Scientist: The target is a bacterial DUF4160 domain-containing protein, with this sequence: MFRRVYNRDSGKVAENDNFNIYVYRHPLESGQEKWHVHFVRKSDGSDAKISLWDFSLMRPTSFDRDTIKAFIEWTYINRHFLRRKWVQHVLRPFFKSLGKWRKNES

The starting binder is a nanobody: QVQLQESGGGLVQPGGSLRLSCAASGSTLSNYNVGWYRQVPGKERELVATITYFDITIFADSARGRFTISRGNAKNTVYLQMNNLKPEDTAVYYCWSKSVDSPGDYTWGQGTQVTVSS

Backbone model:
Amino acid sequence: MFRRVYNRDSGKVAENDNFNIYVYRHPLESGQEKWHVHFVRKSDGSDAKISLWDFSLMRPTSFDRDTIKAFIEWTYINRHFLRRKWVQHVLRPFFKSLGKWRKNES
Amino acid sequence: QVQLQESGGGLVQPGGSLRLSCAASGSTLSNYNVGWYRQVPGKERELVATITYFDITIFADSARGRFTISRGNAKNTVYLQMNNLKPEDTAVYYCWSKSVDSPGDYTWGQGTQVTVSS
Repeated sequence: MFRRVYNRDSGKVAENDNFNIYVYRHPLESGQEKWHVHFVRKSDGSDAKISLWDFSLMRPTSFDRDTIKAFIEWTYINRHFLRRKWVQHVLRPFFKSLGKWRKNES
Repeated sequence: QVQLQESGGGLVQPGGSLRLSCAASGSTLSNYNVGWYRQVPGKERELVATITYFDITIFADSARGRFTISRGNAKNTVYLQMNNLKPEDTAVYYCWSKSVDSPGDYTWGQGTQVTVSS
């Protein structure tokens, strides 16, 4: 069971005793950003990256099948919350860096 | 480069069934996440189902309990079995694939029309 949190500096959006869950965009992207969530084990930093659009794994991971299934189901159940956090943590700062977000909101 | 071709769409009465096929050429789909989106004219595409590269499945709420998704024995075809079809299932159905090695790069099929009407 994960409890929702939000750390604006790190993009942490949920946690439990063993895992942190993050929404952030990796700086090494070659194209259009794809919406995703990270599940990160606290003990060793192992991670899984799950798509917010199709809920597939976005790269190989060391977690077992039952753990990944639980991550995918949680991501689907919480998809609206996570997508909202993607807008808040990833998209809004990106548009502010282009200087256009401010004028369109005033 | 994987290329996808959908088939199996058509006209069916409410309560009926269809099986959609997504056939890959250029590669097998064994290291691919594969799934289906659908689009009603004038609306955005919406997820229907996903099968991950190691066969975990997930379904949108609208499909859960009525649809199943599976891979063929040769791992170059994915099937969407649609049961108990309703008029609101009428849409163009698109197969998509995404390599585990290039997770930002969707490949889309051309789409197949499903029409549920009396």

Where do they meet?

Colleague: Mainly along target loop residues W53 to T61 and a helix bearing R65, I68, K69, I72 and Y76. The binder's CDR2 spans both, while CDR1, CDR3 and several framework residues surround the loop, especially target D54. Numbering runs sequentially along each chain, with no antibody scheme. Every structure and change in binding described here is a computed prediction rather than a measurement.

Scientist: What happens with Y53N and D55S in the binder?

Colleague: That mutant is predicted to bind far worse. In the starting CDR2, Y53 rests against target L57 and the backbone of binder D55 hydrogen-bonds to target R65. Losing the ring may uncover the leucine, but the mutant cannot be placed reliably, so its contacts are unknown.

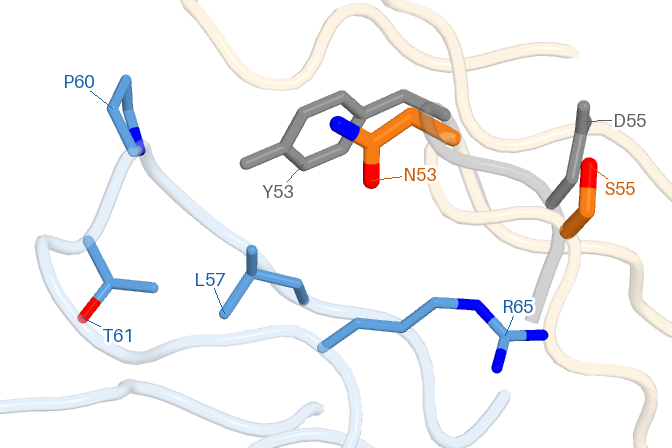
Y53N and D55S near target L57, P60, T61 and R65, with old side chains gray, new ones orange and target residues blue. In every panel, a dashed line is a polar contact in that particular model; only those that persist from model to model count as bonds in the text.

Scientist: What about N33S, F54D and D55R?

Colleague: Predicted affinity falls sharply against the start. Serine at CDR1 position 33 loses the hydrogen bond to the backbone of target L57. Aspartate gives up the phenylalanine's packing against target R65 and I68, and the new arginine only grazes R65, whose like charge may repel it.

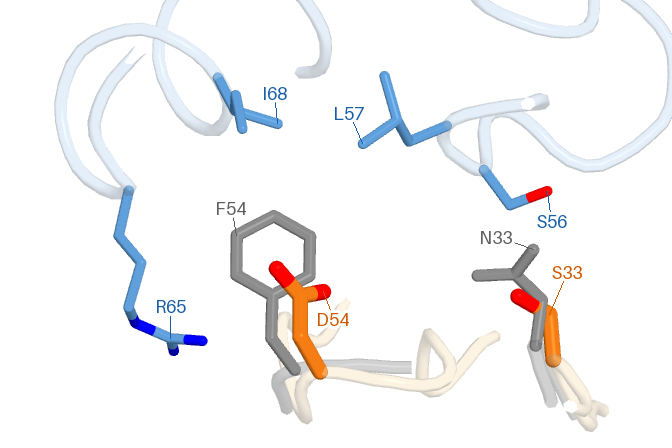
F54D and N33S beside target S56, L57, R65 and I68.

Scientist: And Y32H with K98R?

Colleague: Predicted affinity rises, making this the best design so far, and both substitutions carry forward. In CDR3, arginine keeps lysine's salt bridge to target D54 and hydrogen bond to target S56, while binder N33 gains a bond to that serine. Binder position 32 has no steady contact before or after. Arginine's broader charged group may suit this polar patch, but neither substitution is tested alone.

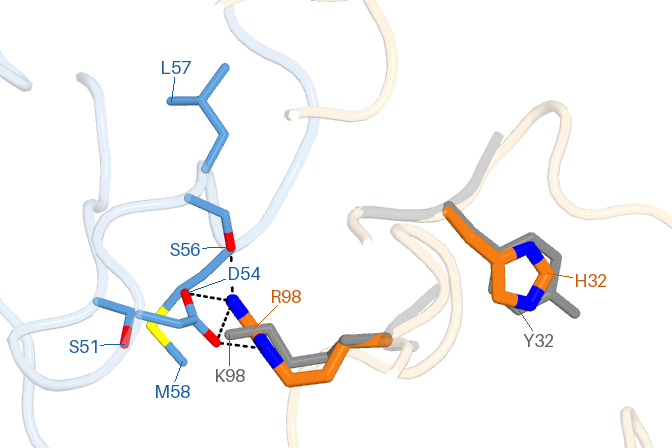
K98R and Y32H, with target S51, D54, S56, L57 and M58.

Scientist: On that background, how do Y53F, I58L and Y106I fare?

Colleague: The mutant is predicted to bind much worse. Binder F53 still meets target L57, and L58, in CDR2, trades target I72 for F55. In CDR3, I106 lies against target E33 and W53 but lacks tyrosine's hydrogen bond to target D54. Binder N33 and D55 also lose bonds to target S56 and R65, so the cost may be spread across the interface.

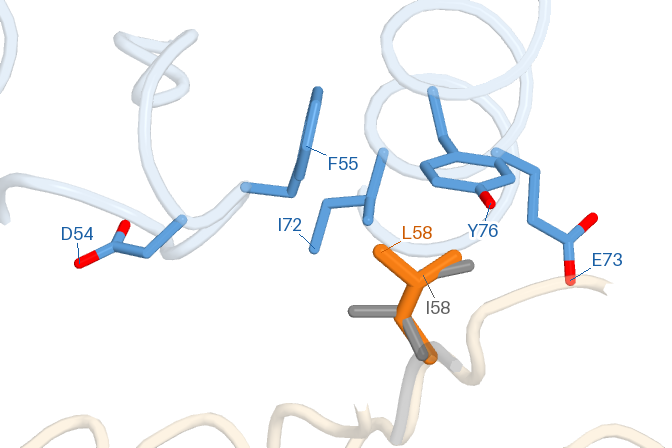
I58L among target D54, F55, I72, E73 and Y76.

Scientist: What do N33L, F54E and W96Q do?

Colleague: They are predicted to be very damaging, and no dependable complex emerges. Leucine cannot make the side-chain hydrogen bonds of binder N33. The other substitutions remove rings that lay against target L57, R65 and I68, and against target D54. Any of these losses could matter.

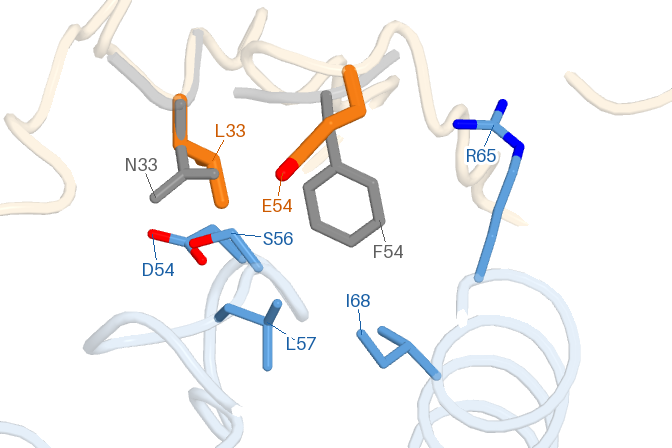
N33L and F54E laid onto the earlier design's pose, with target D54, S56, L57, R65 and I68.

Scientist: How about Y53D, F59L and R98Y?

Colleague: Predicted affinity decreases. Binder D53 loses hold of target L57, while binder position 59 only brushes target Y76 either way. Tyrosine at 98 contacts target M58 and bonds to its backbone, but gives up the salt bridge to target D54. A new bridge from binder D105 to target K34 apparently does not compensate.

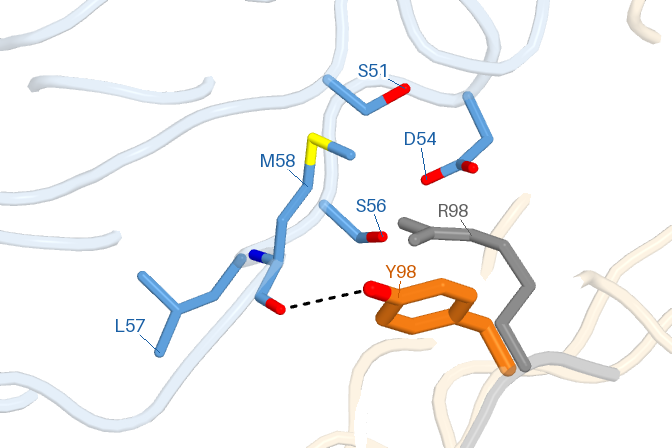
R98Y near target S51, D54, S56, L57 and M58.

Scientist: What comes of F54Y, I58L and G104Y?

Colleague: This mutant is predicted to bind better and becomes the best design so far. Binder Y54 keeps a ring against target L57 and I68 and adds a hydrogen bond to the backbone of target T61, which phenylalanine has no hydroxyl to make. Binder L58 reaches target F55 as well as I72 and Y76. In CDR3, Y104 meets target K34 and M58 and bonds to K49, where glycine made little contact. All three carry forward, though this comparison cannot divide the credit.

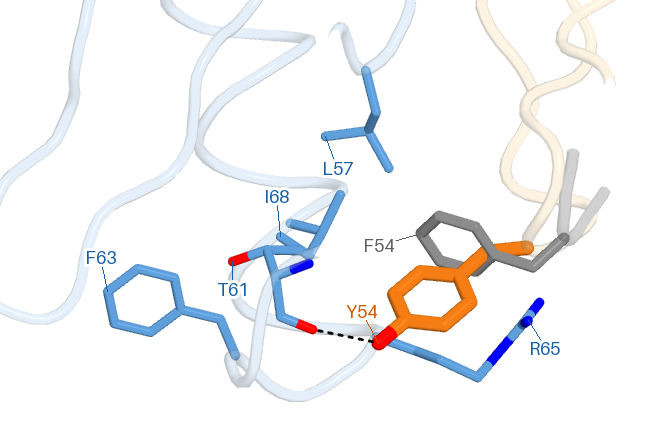
F54Y with target L57, T61, F63, R65 and I68.

Scientist: From there, what about L58R, P103M and Y106L?

Colleague: Predicted affinity falls steeply, with no trustworthy placement of the binder. Its L58 occupied a hydrophobic patch of target F55, I72 and Y76, plausibly a poor home for a charge. The mutant also replaces the proline touching target M58 and the tyrosine bonded to target W53 and D54.

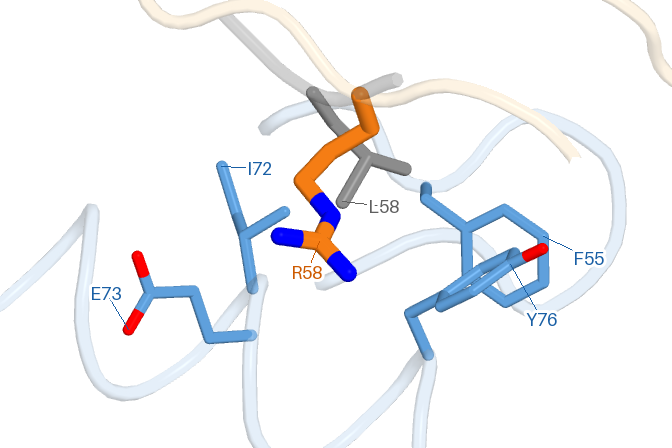
L58R beside target F55, I72, E73 and Y76.

Scientist: And I56T, L58I and Y104F?

Colleague: Together they are predicted to be strongly damaging. In CDR2, I56 lay against target R65, I68 and K69, whereas the smaller, more polar threonine meets K69 and I72. Isoleucine at 58 loses target F55, and phenylalanine at 104 keeps its packing but cannot bond to target K49. Even conservative substitutions seem able to spoil the fit when combined.

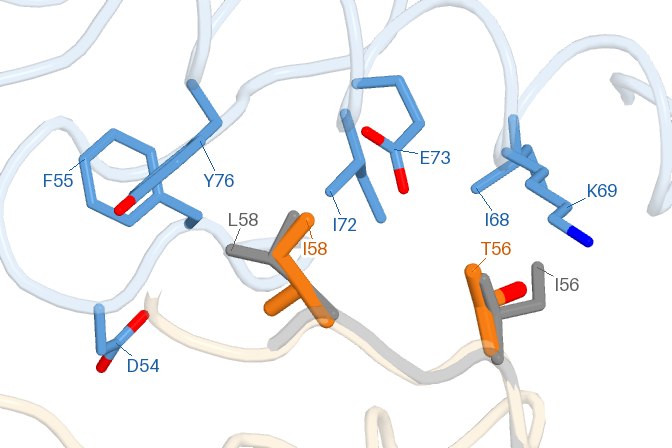
L58I and I56T among target D54, F55, I68, K69, I72, E73 and Y76.

Scientist: What is the effect of I56S with P103S?

Colleague: A large decrease in predicted affinity. Serine at 56 only skims target R65 and K69 and leaves I68. Serine at 103 exchanges proline's packing against target M58 for a bond to its backbone. Both mutants with a small polar residue at 56 lose its contact with I68, suggesting that the helix favors nonpolar bulk there.

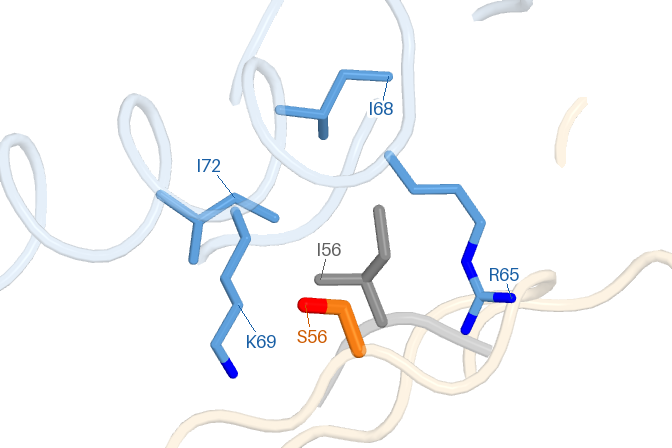
I56S near target R65, I68, K69 and I72.

Scientist: How do T52V, L58F and R98L compare?

Colleague: That mutant is predicted to bind far worse, and its arrangement on the target is uncertain. Leucine cannot replace arginine's salt bridge to target D54. Phenylalanine might crowd the patch that binder L58 filled, and valine removes a hydroxyl from CDR2 next to target L57.

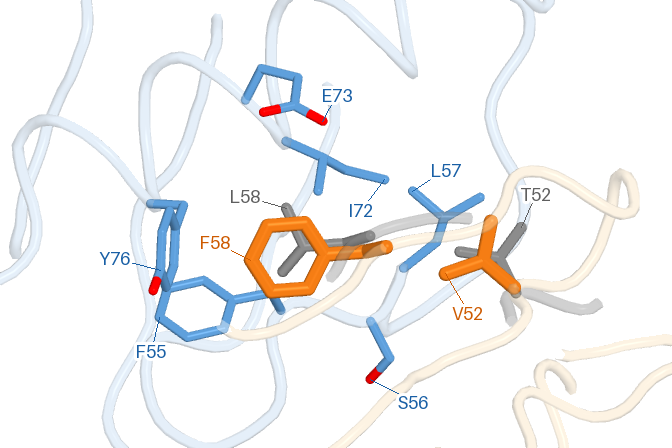
L58F and T52V with target F55, S56, L57, I72, E73 and Y76.

Scientist: What about N33Q and Y104R?

Colleague: Predicted affinity decreases greatly. Glutamine keeps the bond to the backbone of target L57 and adds one to S56, so its contacts do not explain the result. Arginine forms a salt bridge with target E29 but abandons tyrosine's contacts with K34, M58 and K49. Binder T57 and R98 also lose bonds to target K69 and E33. New polar contacts need not mean a net gain.

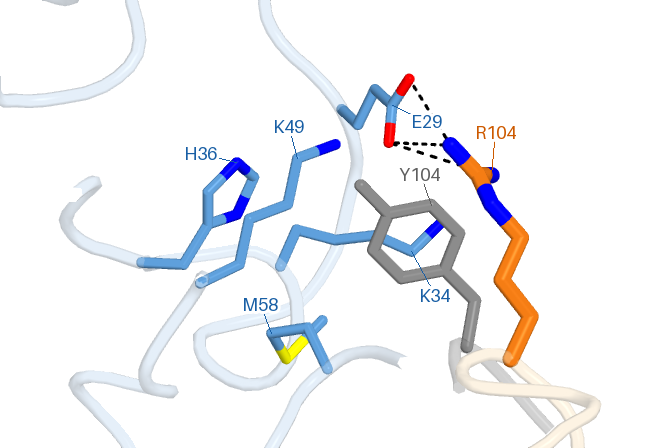
Y104R near target E29, K34, H36, K49 and M58.

Scientist: And Y53F, Y104G and Y106I?

Colleague: They are predicted to be advantageous and carry forward into the best design so far. Binder F53 extends from target L57 to R59 and P60. Glycine at 104 retains only glancing contacts, and I106 stays against target E33 and W53 without tyrosine's hydrogen bonds. Better packing along the loop may outweigh those losses.

This design differs from the earlier Y53F, I58L and Y106I mutant only by F54Y. That isolates a large predicted benefit of binder Y54 in this background, plausibly through its bond to the backbone of target T61.

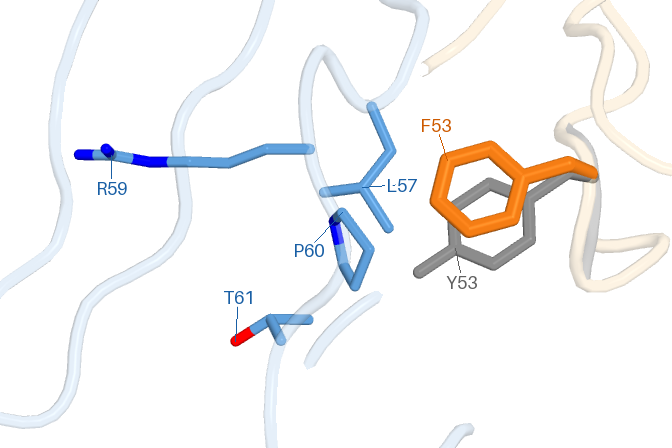
Y53F beside target L57, R59, P60 and T61.

Scientist: What do N33Q, Y54S and P103G do to that design?

Colleague: Predicted affinity falls a long way, and the new contacts cannot be read with confidence. Serine is probably too short to span target L57, I68 and T61 as tyrosine did. Glycine removes the proline ring beside target M58 and may loosen CDR3, while glutamine lengthens a side chain that already reached the target backbone.

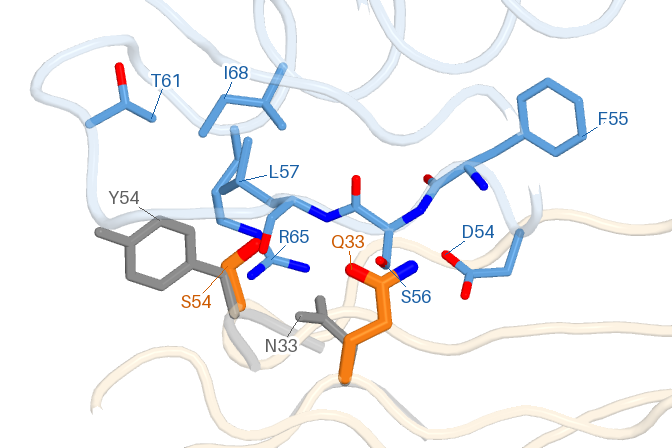
Y54S and N33Q laid onto the earlier design's pose, with target D54, F55, S56, L57, T61, R65 and I68.

Scientist: How about T52P, D55Y and D105Y?

Colleague: The mutant is predicted to bind much worse, with no well-defined position on the target. Binder T52 touched target L57 and the backbone of binder D55 bonded to target R65, so proline and tyrosine could distort that stretch of CDR2. D105Y removes the CDR3 charge paired with target K34.

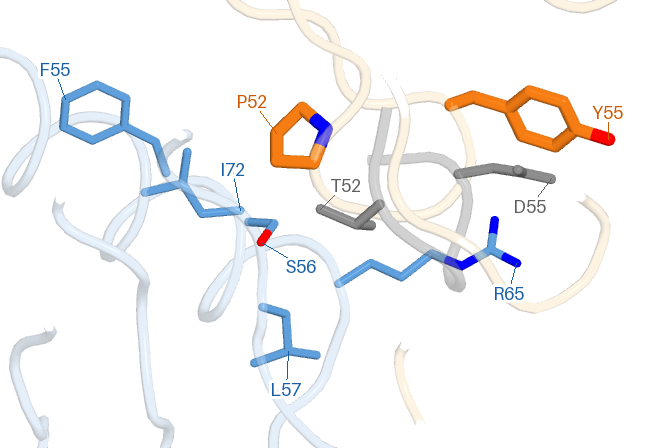
T52P and D55Y near target F55, S56, L57, R65 and I72.

Scientist: What happens with F53Y, L58I and I106Y?

Colleague: They are predicted to be highly damaging. Binder position 53 loses target R59, and position 58 loses target F55 and E73. Tyrosine at 106 regains a bond to target D54 but leaves E33. Binder Y54 is still present, so it evidently cannot sustain the predicted gain without help from at least one of these positions.

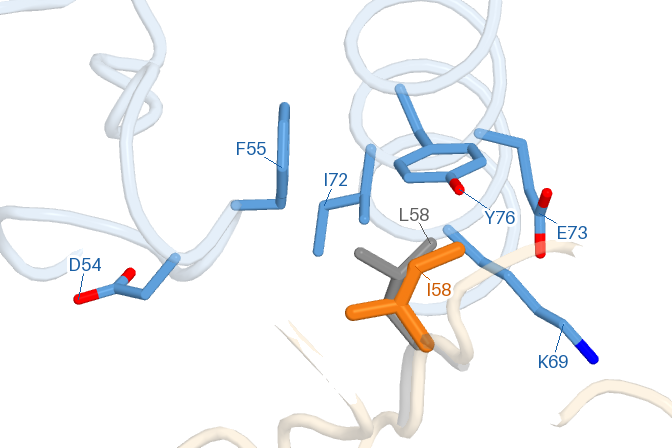
L58I among target D54, F55, K69, I72, E73 and Y76.

Scientist: And N33H, F53Y and G104F?

Colleague: Predicted affinity decreases sharply. Histidine preserves the bond to the backbone of target L57, and phenylalanine adds packing against target E29, K34 and M58. However, binder Y53 has no lasting contact, and binder Y54 loses its bond to target T61. The extra CDR3 contact seems not to repay a less well seated CDR2.

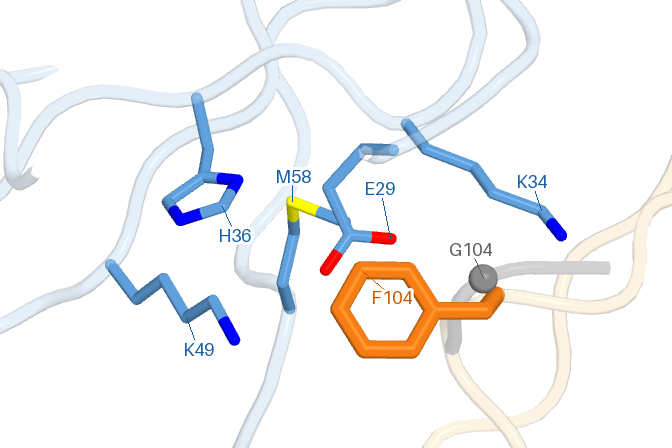
G104F with target E29, K34, H36, K49 and M58.

Scientist: What about T52W with V100Y?

Colleague: That pair is predicted to bind far worse. Binder T52 sat against target L57, and V100, in CDR3, only brushed target M58. The large rings may not fit beside the loop, but without a reliable complex that remains a guess.

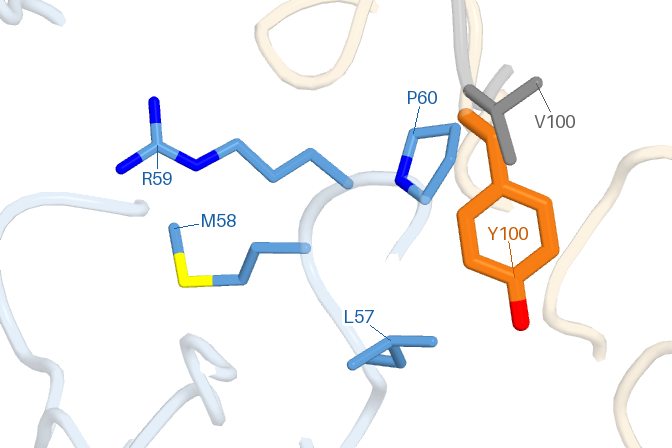
V100Y near target L57, M58, R59 and P60.

Scientist: Which design is best overall?

Colleague: The one carrying Y32H, Y53F, F54Y, I58L, K98R and Y106I. Its interface is confidently modelled, and it is predicted to bind far better than the start: QVQLQESGGGLVQPGGSLRLSCAASGSTLSNHNVGWYRQVPGKERELVATITFYDITLFADSARGRFTISRGNAKNTVYLQMNNLKPEDTAVYYCWSRSVDSPGDITWGQGTQVTVSS

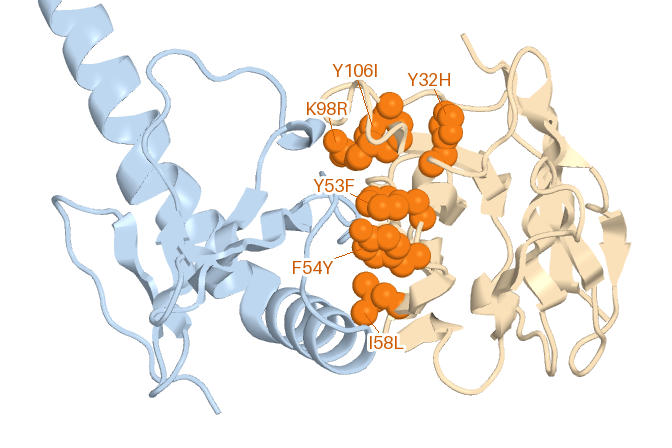
The whole final complex, with the target pale blue, the binder pale orange and side chains that differ from the start as orange spheres.

Scientist: So what does this target want from a binder?

Colleague: The predictions favor a CDR2 that fits both loop and helix. The clearest evidence is for tyrosine at binder 54, touching target L57 and I68 and bonding to the T61 backbone. Combined substitutions point to phenylalanine at 53 along the loop, isoleucine at 56 against the helix, and leucine at 58 against target F55, I72 and Y76.

Around that core, the favored design has asparagine at 33 bonded to the target backbone, arginine at 98 paired with target D54, and aspartate at 105 paired with target K34. Binder W96, P103 and I106 supply packing, while Y37, L47 and T50 hold target W53 to F55.

The predictions disfavor mutants with small polar or acidic residues at 53 or 54, small polar ones at 56, a charge at 58, no positive charge at 98, or proline or great bulk at 52. None of those changes is tested alone, and context matters: the same substitutions at 53, 58 and 106 fare very differently depending on one hydroxyl at 54.